# Nanobody variants against a bacterial luciferase-like domain

A glutamate stands out at this site on a bacterial luciferase-like domain-containing protein, carrying a negative charge on a strand otherwise rich in valine and leucine. The binder is a 116-residue nanobody.

Target sequence: MELGLYTFGDIHPDPRTGATVSPAQRLREILERIRLAEQVGLDYVGIGEHHRPDYAISSPSTVIAAALAQTERITVGSAVTVLSTEDPVRVHQQFSTMDLLSGGRVELLAGRGSFIESYPLFGASLDDYDALFDEKIDLLLRLDAAERTTWSGRFRAPLDDALVLPRPLD

Starting nanobody: EVQLVESGGGLVQAGGSLGLSCSASGLPIYQYSVGWYRQAPGKQREFVARIRILFRAKYADTVKGRFTISRDNAKNTVYLQMNSLKPEDTAVYYCSSLDEDGTEYWGQGTLVTVSS

This is the structural model for those sequences.
């Protein structure tokens, strides 16, 4: 986990030609870069989440899953998942699935986001900036600690002895 | 301002035990993965253990079964319990984390010396 690569999937014009790479091409290049990072002995690749036109990655979990499927040893993680505007139940399911599929080579870093475009997209208010994150990280940790969860809060529907699957590796 | 501070290093005989602490300020450790790394003189820094936000902790093969990483979120502190120590475990031990912008934070290190 010491030596790592970070990618946000940025799409910027070539300063010599003015040409831009399509999102499809950028995503393929990201996966190739991750395979190369493994070949040269890097231990970790972090995948950012952005909701802006100059970035290709708004869904880190799907990119991470693709990268894990194409590699054997490297750890791939979100850096970060914008948890404040996600559902912790879905996040836990996605990362548990990747944990199982990869043999434990997935990591999550959770954050509020460097940019705020996700908040209106997902119906969240910036007036709730700290409360959103505090509630969602608490729920995420509870989901990880137990197979069944009873919980209620401000920013999503309550859970009543809810079974959240799959469970991650032992 | 994020700071990571290791403590608990010292001299111990082979077969002994030692507990290290990593106290964080400016970084709530329950939101990030925190790891322990070590560097012996003349060698590259190597991974030892990592406590993840989710799922089981990870360990280097060379320390599995002997070392245990844990955390106390109320104290904002990560621990490394080292048992059955060997001379090969002699190194400076560092704790490390990443923030949400991908900035790496490292402690100053704490020296562990294991004598035969």
């Amino acid at each position: 986990m010491e030596l790592g690569l970070y990618t946000f999937g940025d799409i910027h014009p070539d300063p010599r030609t003015g040409a831009t790479v399509s999102p499809a091409q950028r995503l393929r290049e990201i996966l190739e870069r991750i395979r190369l990072a493994e070949q040269v002995g890097l231990d970790y690749v972090g995948i950012g989440e952005h909701h802006r036109p100059d970035y290709a990655i708004s869904s880190p979990s799907t990119v991470i899953a693709a990268a894990l499927a194409q590699t054997e040893r490297i750890t791939v993680g979100s850096a970060v998942t914008v948890l404040s505007t996600e559902d912790p139940v879905r996040v836990h399911q996605q990362f548990s699935t990747m944990d199982l599929l990869s043999g434990g080579r997935v990591e999550l870093l959770a954050g509020r986001g460097s940019f705020i475009e996700s908040y209106p997209l997902f119906g969240a208010s910036l007036d709730d900036y700290d409360a959103l994150f505090d509630e969602k990280i608490d729920l995420l940790l509870r989901l990880d600690a137990a197979e069944r969860t009873t919980w209620s809060g401000r920013f999503r529907a309550p859970l009543d002895d809810a079974l959240v699957l799959p469970r991650p590796l032992d | 301002e994020v700071q990571l501070v290791e403590s608990g290093g010292g001299l111990v005989q082979a077969g002994g035990s030692l507990g290290l602490s990593c106290s964080a300020s400016g970084l709530p450790i329950y939101q990030y993965s925190v790891g322990w790394y070590r560097q012996a003189p003349g060698k590259q820094r190597e991974f030892v253990a990592r406590i993840r936000i989710l799922f089981r902790a990870k360990y280097a093969d060379t320390v599995k079964g002997r070392f245990t990483i844990s955390r106390d979120n109320a104290k904002n502190t990560v621990y490394l319990q080292m048992n059955s120590l060997k001379p090969e475990d002699t190194a400076v031990y560092y704790c490390s984390s990443l923030d949400e912008d991908g900035t790496e934070y490292w402690g100053q290190g704490t020296l562990v010396t294991v004598s035969s």

All structures and effects here come from computational prediction rather than measurement, and real binding may differ. Numbering is sequential along each chain, with no antibody scheme.

That glutamate is target E107. At the start, the nanobody's CDR2 lies against its strand and the nearby helices, CDR1 meets the target helix bearing F133, I137 and L141, and CDR3 reaches target L109 and the loop beyond. Each variant carries substitutions in the parent, the best nanobody so far.

## 1. R50Y+L98M

Binder R50, in CDR2, forms a salt bridge with target E107, and binder L98, in CDR3, rests against target L109. Replacing both leaves predicted binding about the same, and the parent is kept.

Y50 lies against target E107 and hydrogen bonds to it, while M98 finds no lasting partner. A neutral hydrogen bond may be able to stand in for the salt bridge, though the paired substitutions could mask each other.

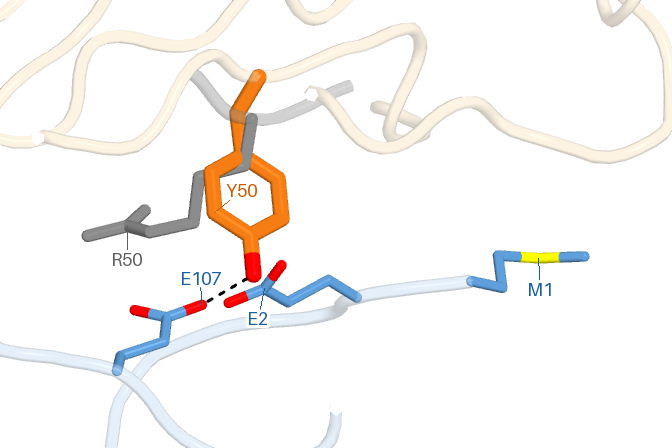
R50Y near target M1, E2 and E107, with the old side chain in gray, the new one in orange and target residues in blue. Only one of the repeated predictions is pictured each time, with dashes for its possible hydrogen bonds; the description keeps to bonds found in a majority of the models.

## 2. I53W+R56Y

In CDR2, I53 contacts target strand residues L108 and L109, and R56 contacts target D170. This pair is predicted to weaken binding greatly and is discarded.

The nanobody can no longer be placed reliably on the target, so there are no new contacts to interpret. Tryptophan may be too bulky at position 53, but either substitution could be responsible.

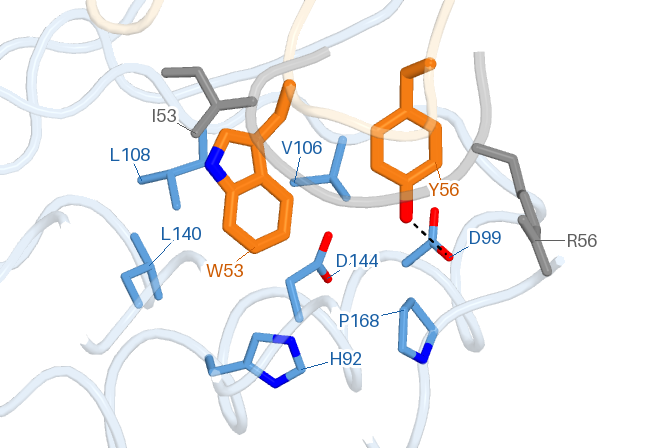
I53W+R56Y with target H92, D99, V106, L108, L140, D144 and P168.

## 3. R50V

A short, branched valine replaces the arginine that pairs with target E107. The substitution is expected to reduce affinity, so R50 stays.

V50 has no persistent contact, and framework Y37 loses its hold on target M1. Valine probably lacks both the reach and the polar group needed to engage the glutamate.

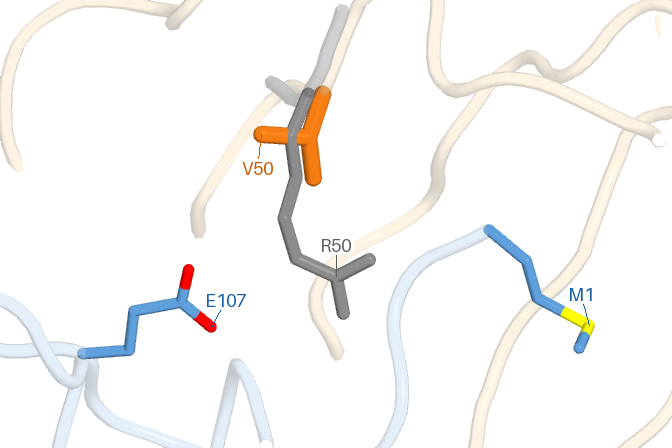
R50V beside target M1 and E107.

## 4. Y32D+L98Y

Y32 in CDR1 only grazes target L109, which binder L98 contacts more fully. Together the substitutions are predicted to weaken binding, and neither is kept.

D32 remains at the fringe of target L109, while Y98 leaves it and just brushes target E2. Binder Y37 again lets go of target M1. A charge near a leucine and a large ring at position 98 are both plausible costs, and this variant cannot separate them.

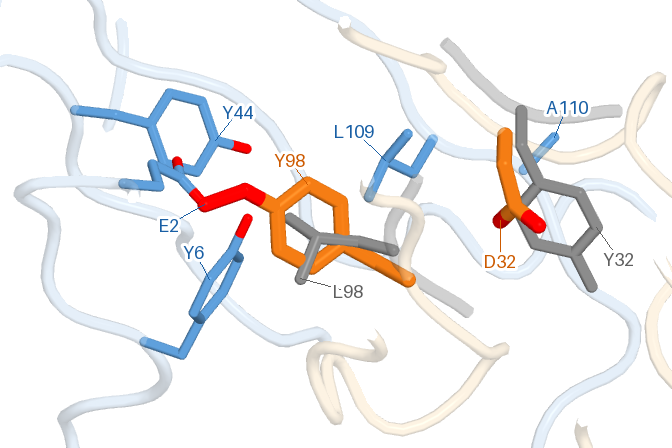
Y32D+L98Y with target E2, Y6, Y44, L109 and A110.

## 5. I53L+L54I

Two CDR2 neighbors exchange side chains. I53 sits against target L108 and L109, and binder L54 against target H92, L140 and D144. The exchange is predicted to strengthen binding, and this variant becomes the parent.

L53 now meets target helix residues I137 and L141, while binder I54 keeps target L140 and D144 but leaves H92. Leucine and isoleucine differ only in branching, so the gain probably reflects a better fit to the helix. The credit belongs to the pair.

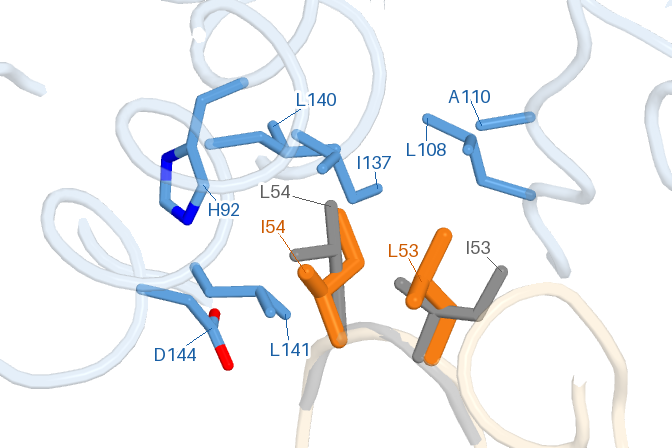
I53L+L54I among target H92, L108, I137, L140, L141 and D144.

## 6. Y32H+F55P

Binder Y32 lies at the edge of target L109. F55, in CDR2, nestles among target H92, F95, S96, D99 and P168, and its backbone hydrogen bonds to target D144. The variant is expected to reduce affinity sharply and is dropped.

The nanobody shifts, bringing P55 against target E107 and pulling binder I54 off target L140 and D144. H32 remains marginal. Proline has neither an aromatic ring nor a backbone NH, making it the likelier cause, although it is not tested alone.

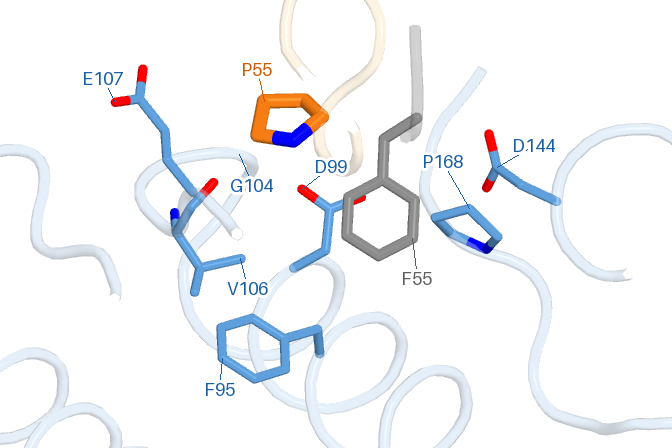
F55P with target F95, D99, V106, E107, D144 and P168.

## 7. Q31Y

Q31 in CDR1 leans on target F133. With tyrosine here, expected affinity is essentially unchanged, and the parent keeps Q31.

Y31 touches the same phenylalanine. Bringing two aromatic rings together apparently adds little to the contact that glutamine already provides.

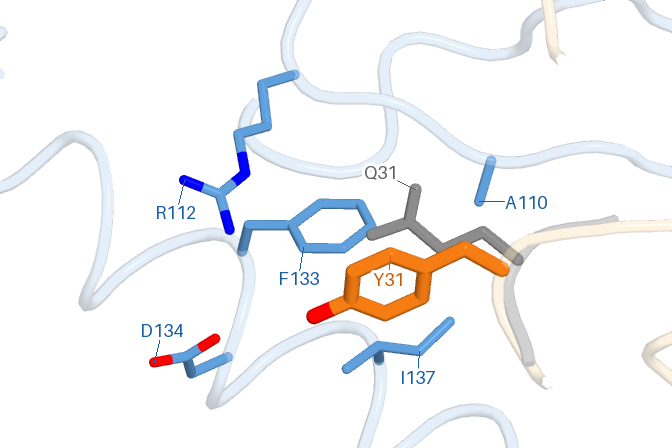
Q31Y near target R112, F133, D134 and I137.

## 8. L98M

In the current parent, binder L98 contacts target Y44. Methionine, now introduced alone, makes no appreciable difference to predicted binding and is not carried forward.

M98 settles against target Y6 instead. The flexible side chain seems to trade one hydrophobic contact for another of similar value.

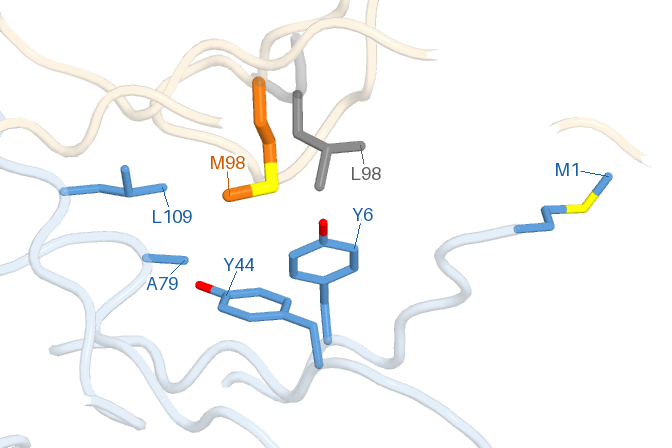
L98M with target M1, Y6, Y44, A79 and L109.

## 9. G102L

G102 in CDR3 has no side chain and only skims target Y6. Leucine is expected to enhance affinity, and G102L joins the parent.

L102 fits against target Y6, F8 and A79. Covering this largely nonpolar patch, which glycine leaves open, is the likely source of the gain. Other contacts adjust too: framework F47 reaches target E2, and binder R52 loses a salt bridge to target D99.

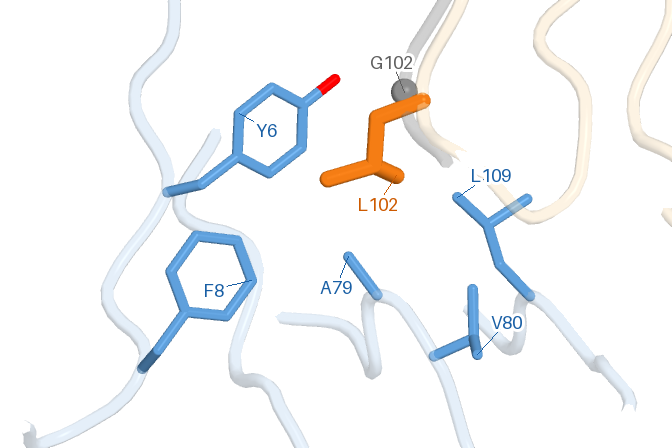
G102L with target Y6, F8, A79, V80 and L109, the old binder overlaid on the new pose.

## 10. L98V

With L102 in place, binder L98 rests on target L109. Shortening it to valine is predicted to strengthen binding, making this variant the parent.

V98 itself has only glancing contact with target Y6 and L109. However, binder Y32 now settles onto target L109, and binder R52 regains its salt bridge to target D99. The benefit may be indirect, with a compact residue letting its neighbors seat better. That would fit the lack of gain from methionine or the tyrosine-containing pair.

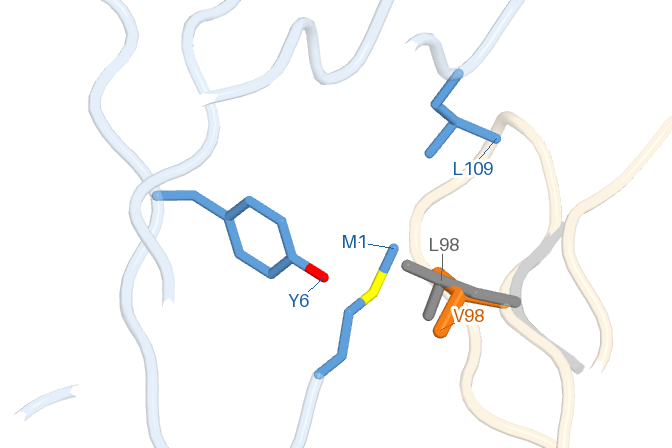
L98V near target M1, Y6 and L109.

## 11. F55E

Binder F55 is surrounded by target F95, S96, D99, V106 and P168, with its backbone bonded to target D144. Glutamate is predicted to weaken binding severely, and F55 is retained.

E55 lies along target V106, E107 and L108, hydrogen bonding to the backbone of L108, and the bond to D144 is gone. A carboxylate is probably a poor match for a partly hydrophobic pocket bordered by aspartates.

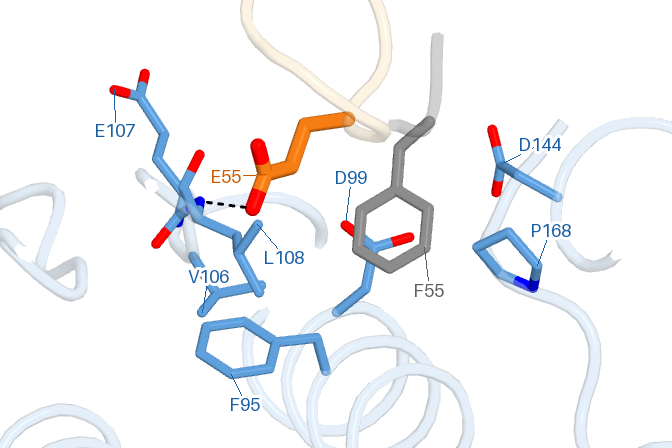
F55E with target F95, D99, V106, E107, L108, D144 and P168.

## 12. R56G+E100Q

Binder R56 lightly brushes target L169 and D170. E100, in CDR3, lies against target G111 and R112, forming both a salt bridge with R112 and a hydrogen bond to its backbone. Predicted affinity holds roughly level, and the parent stands.

G56 has no stable contact. Q100 gives up the salt bridge but preserves the loop contacts and hydrogen bond, while binder R52 loses its polar links to target D99 and V106. Unless the effects cancel, neither the side chain at 56 nor the charge at 100 seems essential.

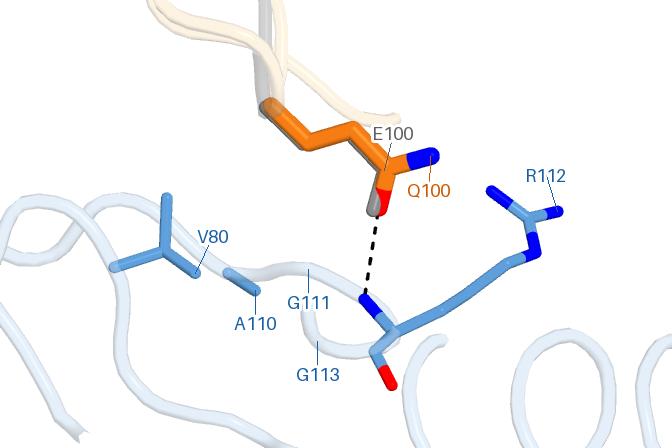
E100Q beside target V80, A110, G111, R112 and G113.

## 13. F55H

Histidine replaces the phenylalanine held among target F95, S96, D99, V106 and P168. Binding is predicted to be comparable, and F55 remains in the parent.

H55 stays against target F95, D99 and P168, keeps the backbone bond to D144 and adds a hydrogen bond to S96. Set beside the proline and glutamate variants, this suggests that the pocket suits a flat aromatic ring and tolerates some polarity within it.

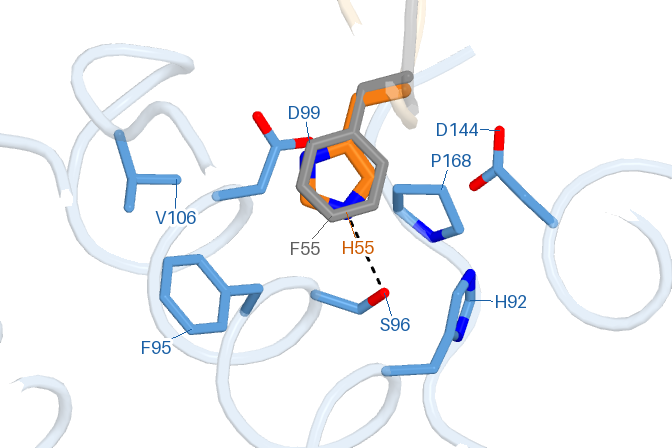
F55H among target H92, F95, S96, D99, V106, D144 and P168.

## 14. I54L

Binder I54 touches target L140 and D144. Restoring the starting leucine leaves expected affinity much as it is, so I54 stays.

L54 meets the same residues, and binder L53 gains contact with target L108. Either isomer appears to serve at position 54. This hints that I53L mattered more in variant 5, though the parent has changed since then.

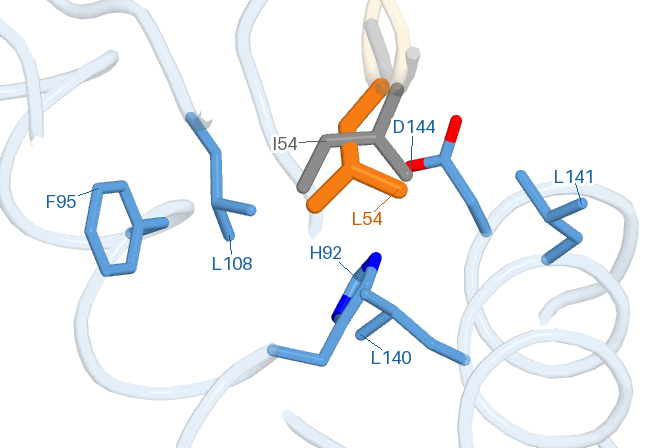
I54L with target H92, F95, L108, L140, L141 and D144.

## 15. L102Y

Binder L102 covers target Y6, F8 and A79. A tyrosine in its place is expected to reduce affinity greatly and is not adopted.

Y102 retains those partners and adds hydrogen bonds to the backbone of target A79 and V80, so the contacts do not explain the loss. The larger, rigid ring may be hard to accommodate, or burying its hydroxyl may cost more than the new bonds return.

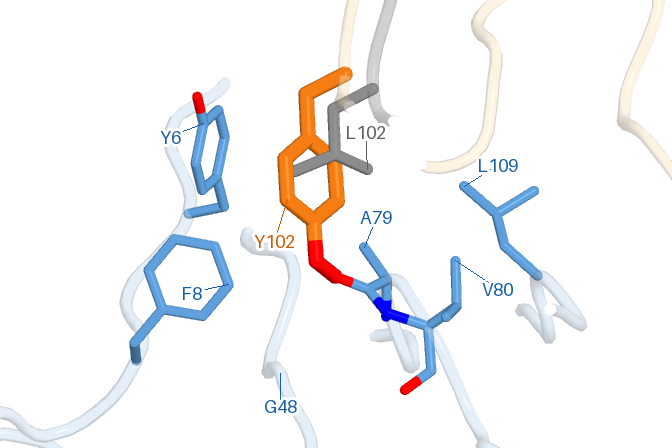
L102Y near target Y6, F8, G48, A79, V80 and L109.

## 16. L102N

Asparagine, similar in size but polar, replaces the leucine on target Y6, F8 and A79. Much weaker binding is predicted, and L102 is kept.

N102 holds only target Y6, and binder Y32 slips off target L109. An amide is probably ill suited to this nonpolar surface. Together with tyrosine, it suggests that both shape and hydrophobicity matter here.

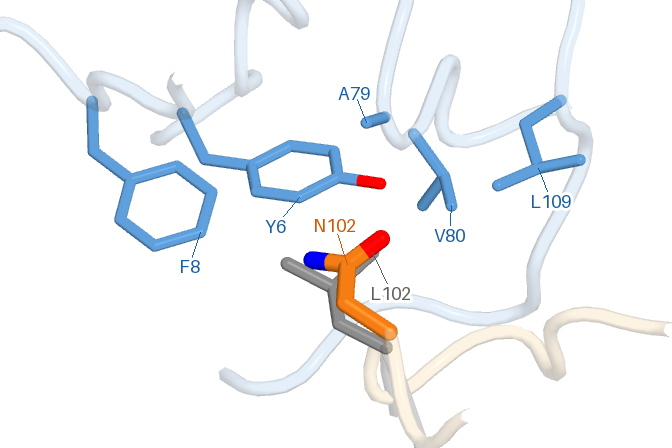
L102N with target Y6, F8, A79, V80 and L109.

## 17. R50F

Binder R50 still forms its salt bridge with target E107. Phenylalanine is predicted to weaken binding, leaving the parent unchanged.

F50 scarcely reaches the glutamate. Binder R52 and K58 form salt bridges with it instead, apparently without making up the loss. Arginine and tyrosine can donate a hydrogen bond, whereas valine and phenylalanine cannot, which may explain the pattern at this position.

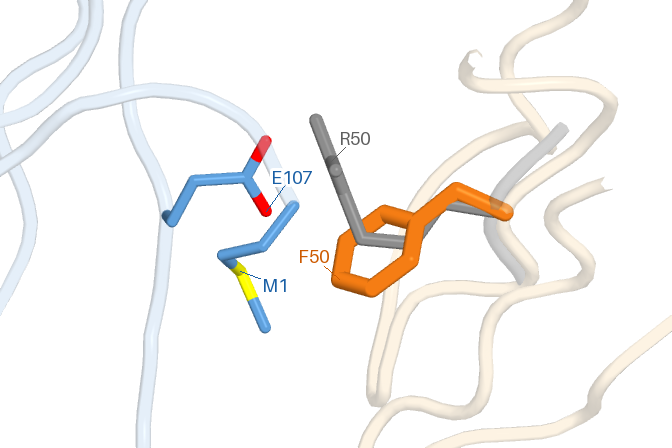
R50F beside target M1 and E107.

## 18. Y30F

Y30 in CDR1 lies on target L141. Removing its hydroxyl has little effect on predicted binding, and Y30 is retained.

F30 makes the same contact, suggesting that the ring does the work.

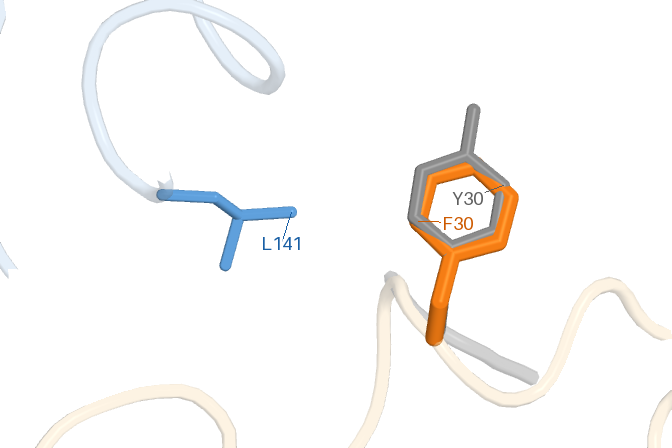
Y30F next to target L141.

## The resulting design

The best design overall carries I53L+L54I+L98V+G102L. It is predicted to bind far more strongly than the starting nanobody, and its interface is modelled with confidence.

Final nanobody: EVQLVESGGGLVQAGGSLGLSCSASGLPIYQYSVGWYRQAPGKQREFVARIRLIFRAKYADTVKGRFTISRDNAKNTVYLQMNSLKPEDTAVYYCSSVDEDLTEYWGQGTLVTVSS

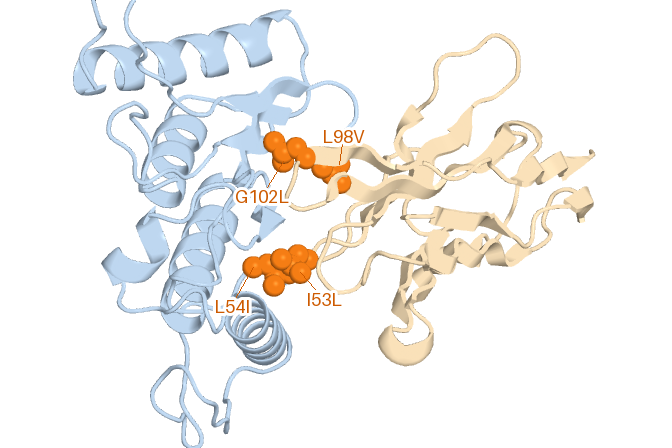
The whole final complex, with the target in pale blue, the binder in pale orange and side chains that differ from the start as orange spheres.

## What the target wants from a binder

The predictions favor well-fitted aliphatic side chains on two target surfaces. In CDR2, leucine at 53 meets target I137 and L141, and either leucine or isoleucine at 54 meets target L140. In CDR3, leucine at 102 covers target Y6, F8 and A79, with a compact valine preferred nearby at binder position 98.

They also favor an aromatic ring at binder position 55, phenylalanine or histidine, in the pocket around target F95, D99 and P168. Position 50 does best with a long hydrogen bond donor for target E107: arginine, or possibly tyrosine, which appears only alongside L98M. Binder positions 30 and 31 accept the aromatic replacements tried, and 56 and 100 tolerate losing their charges together.

The predictions argue against valine or phenylalanine at 50, glutamate at 55, and tyrosine or asparagine at 102, even where new hydrogen bonds form. I53W+R56Y, Y32D+L98Y and Y32H+F55P are also best avoided, though the evidence against them applies only to the pairs.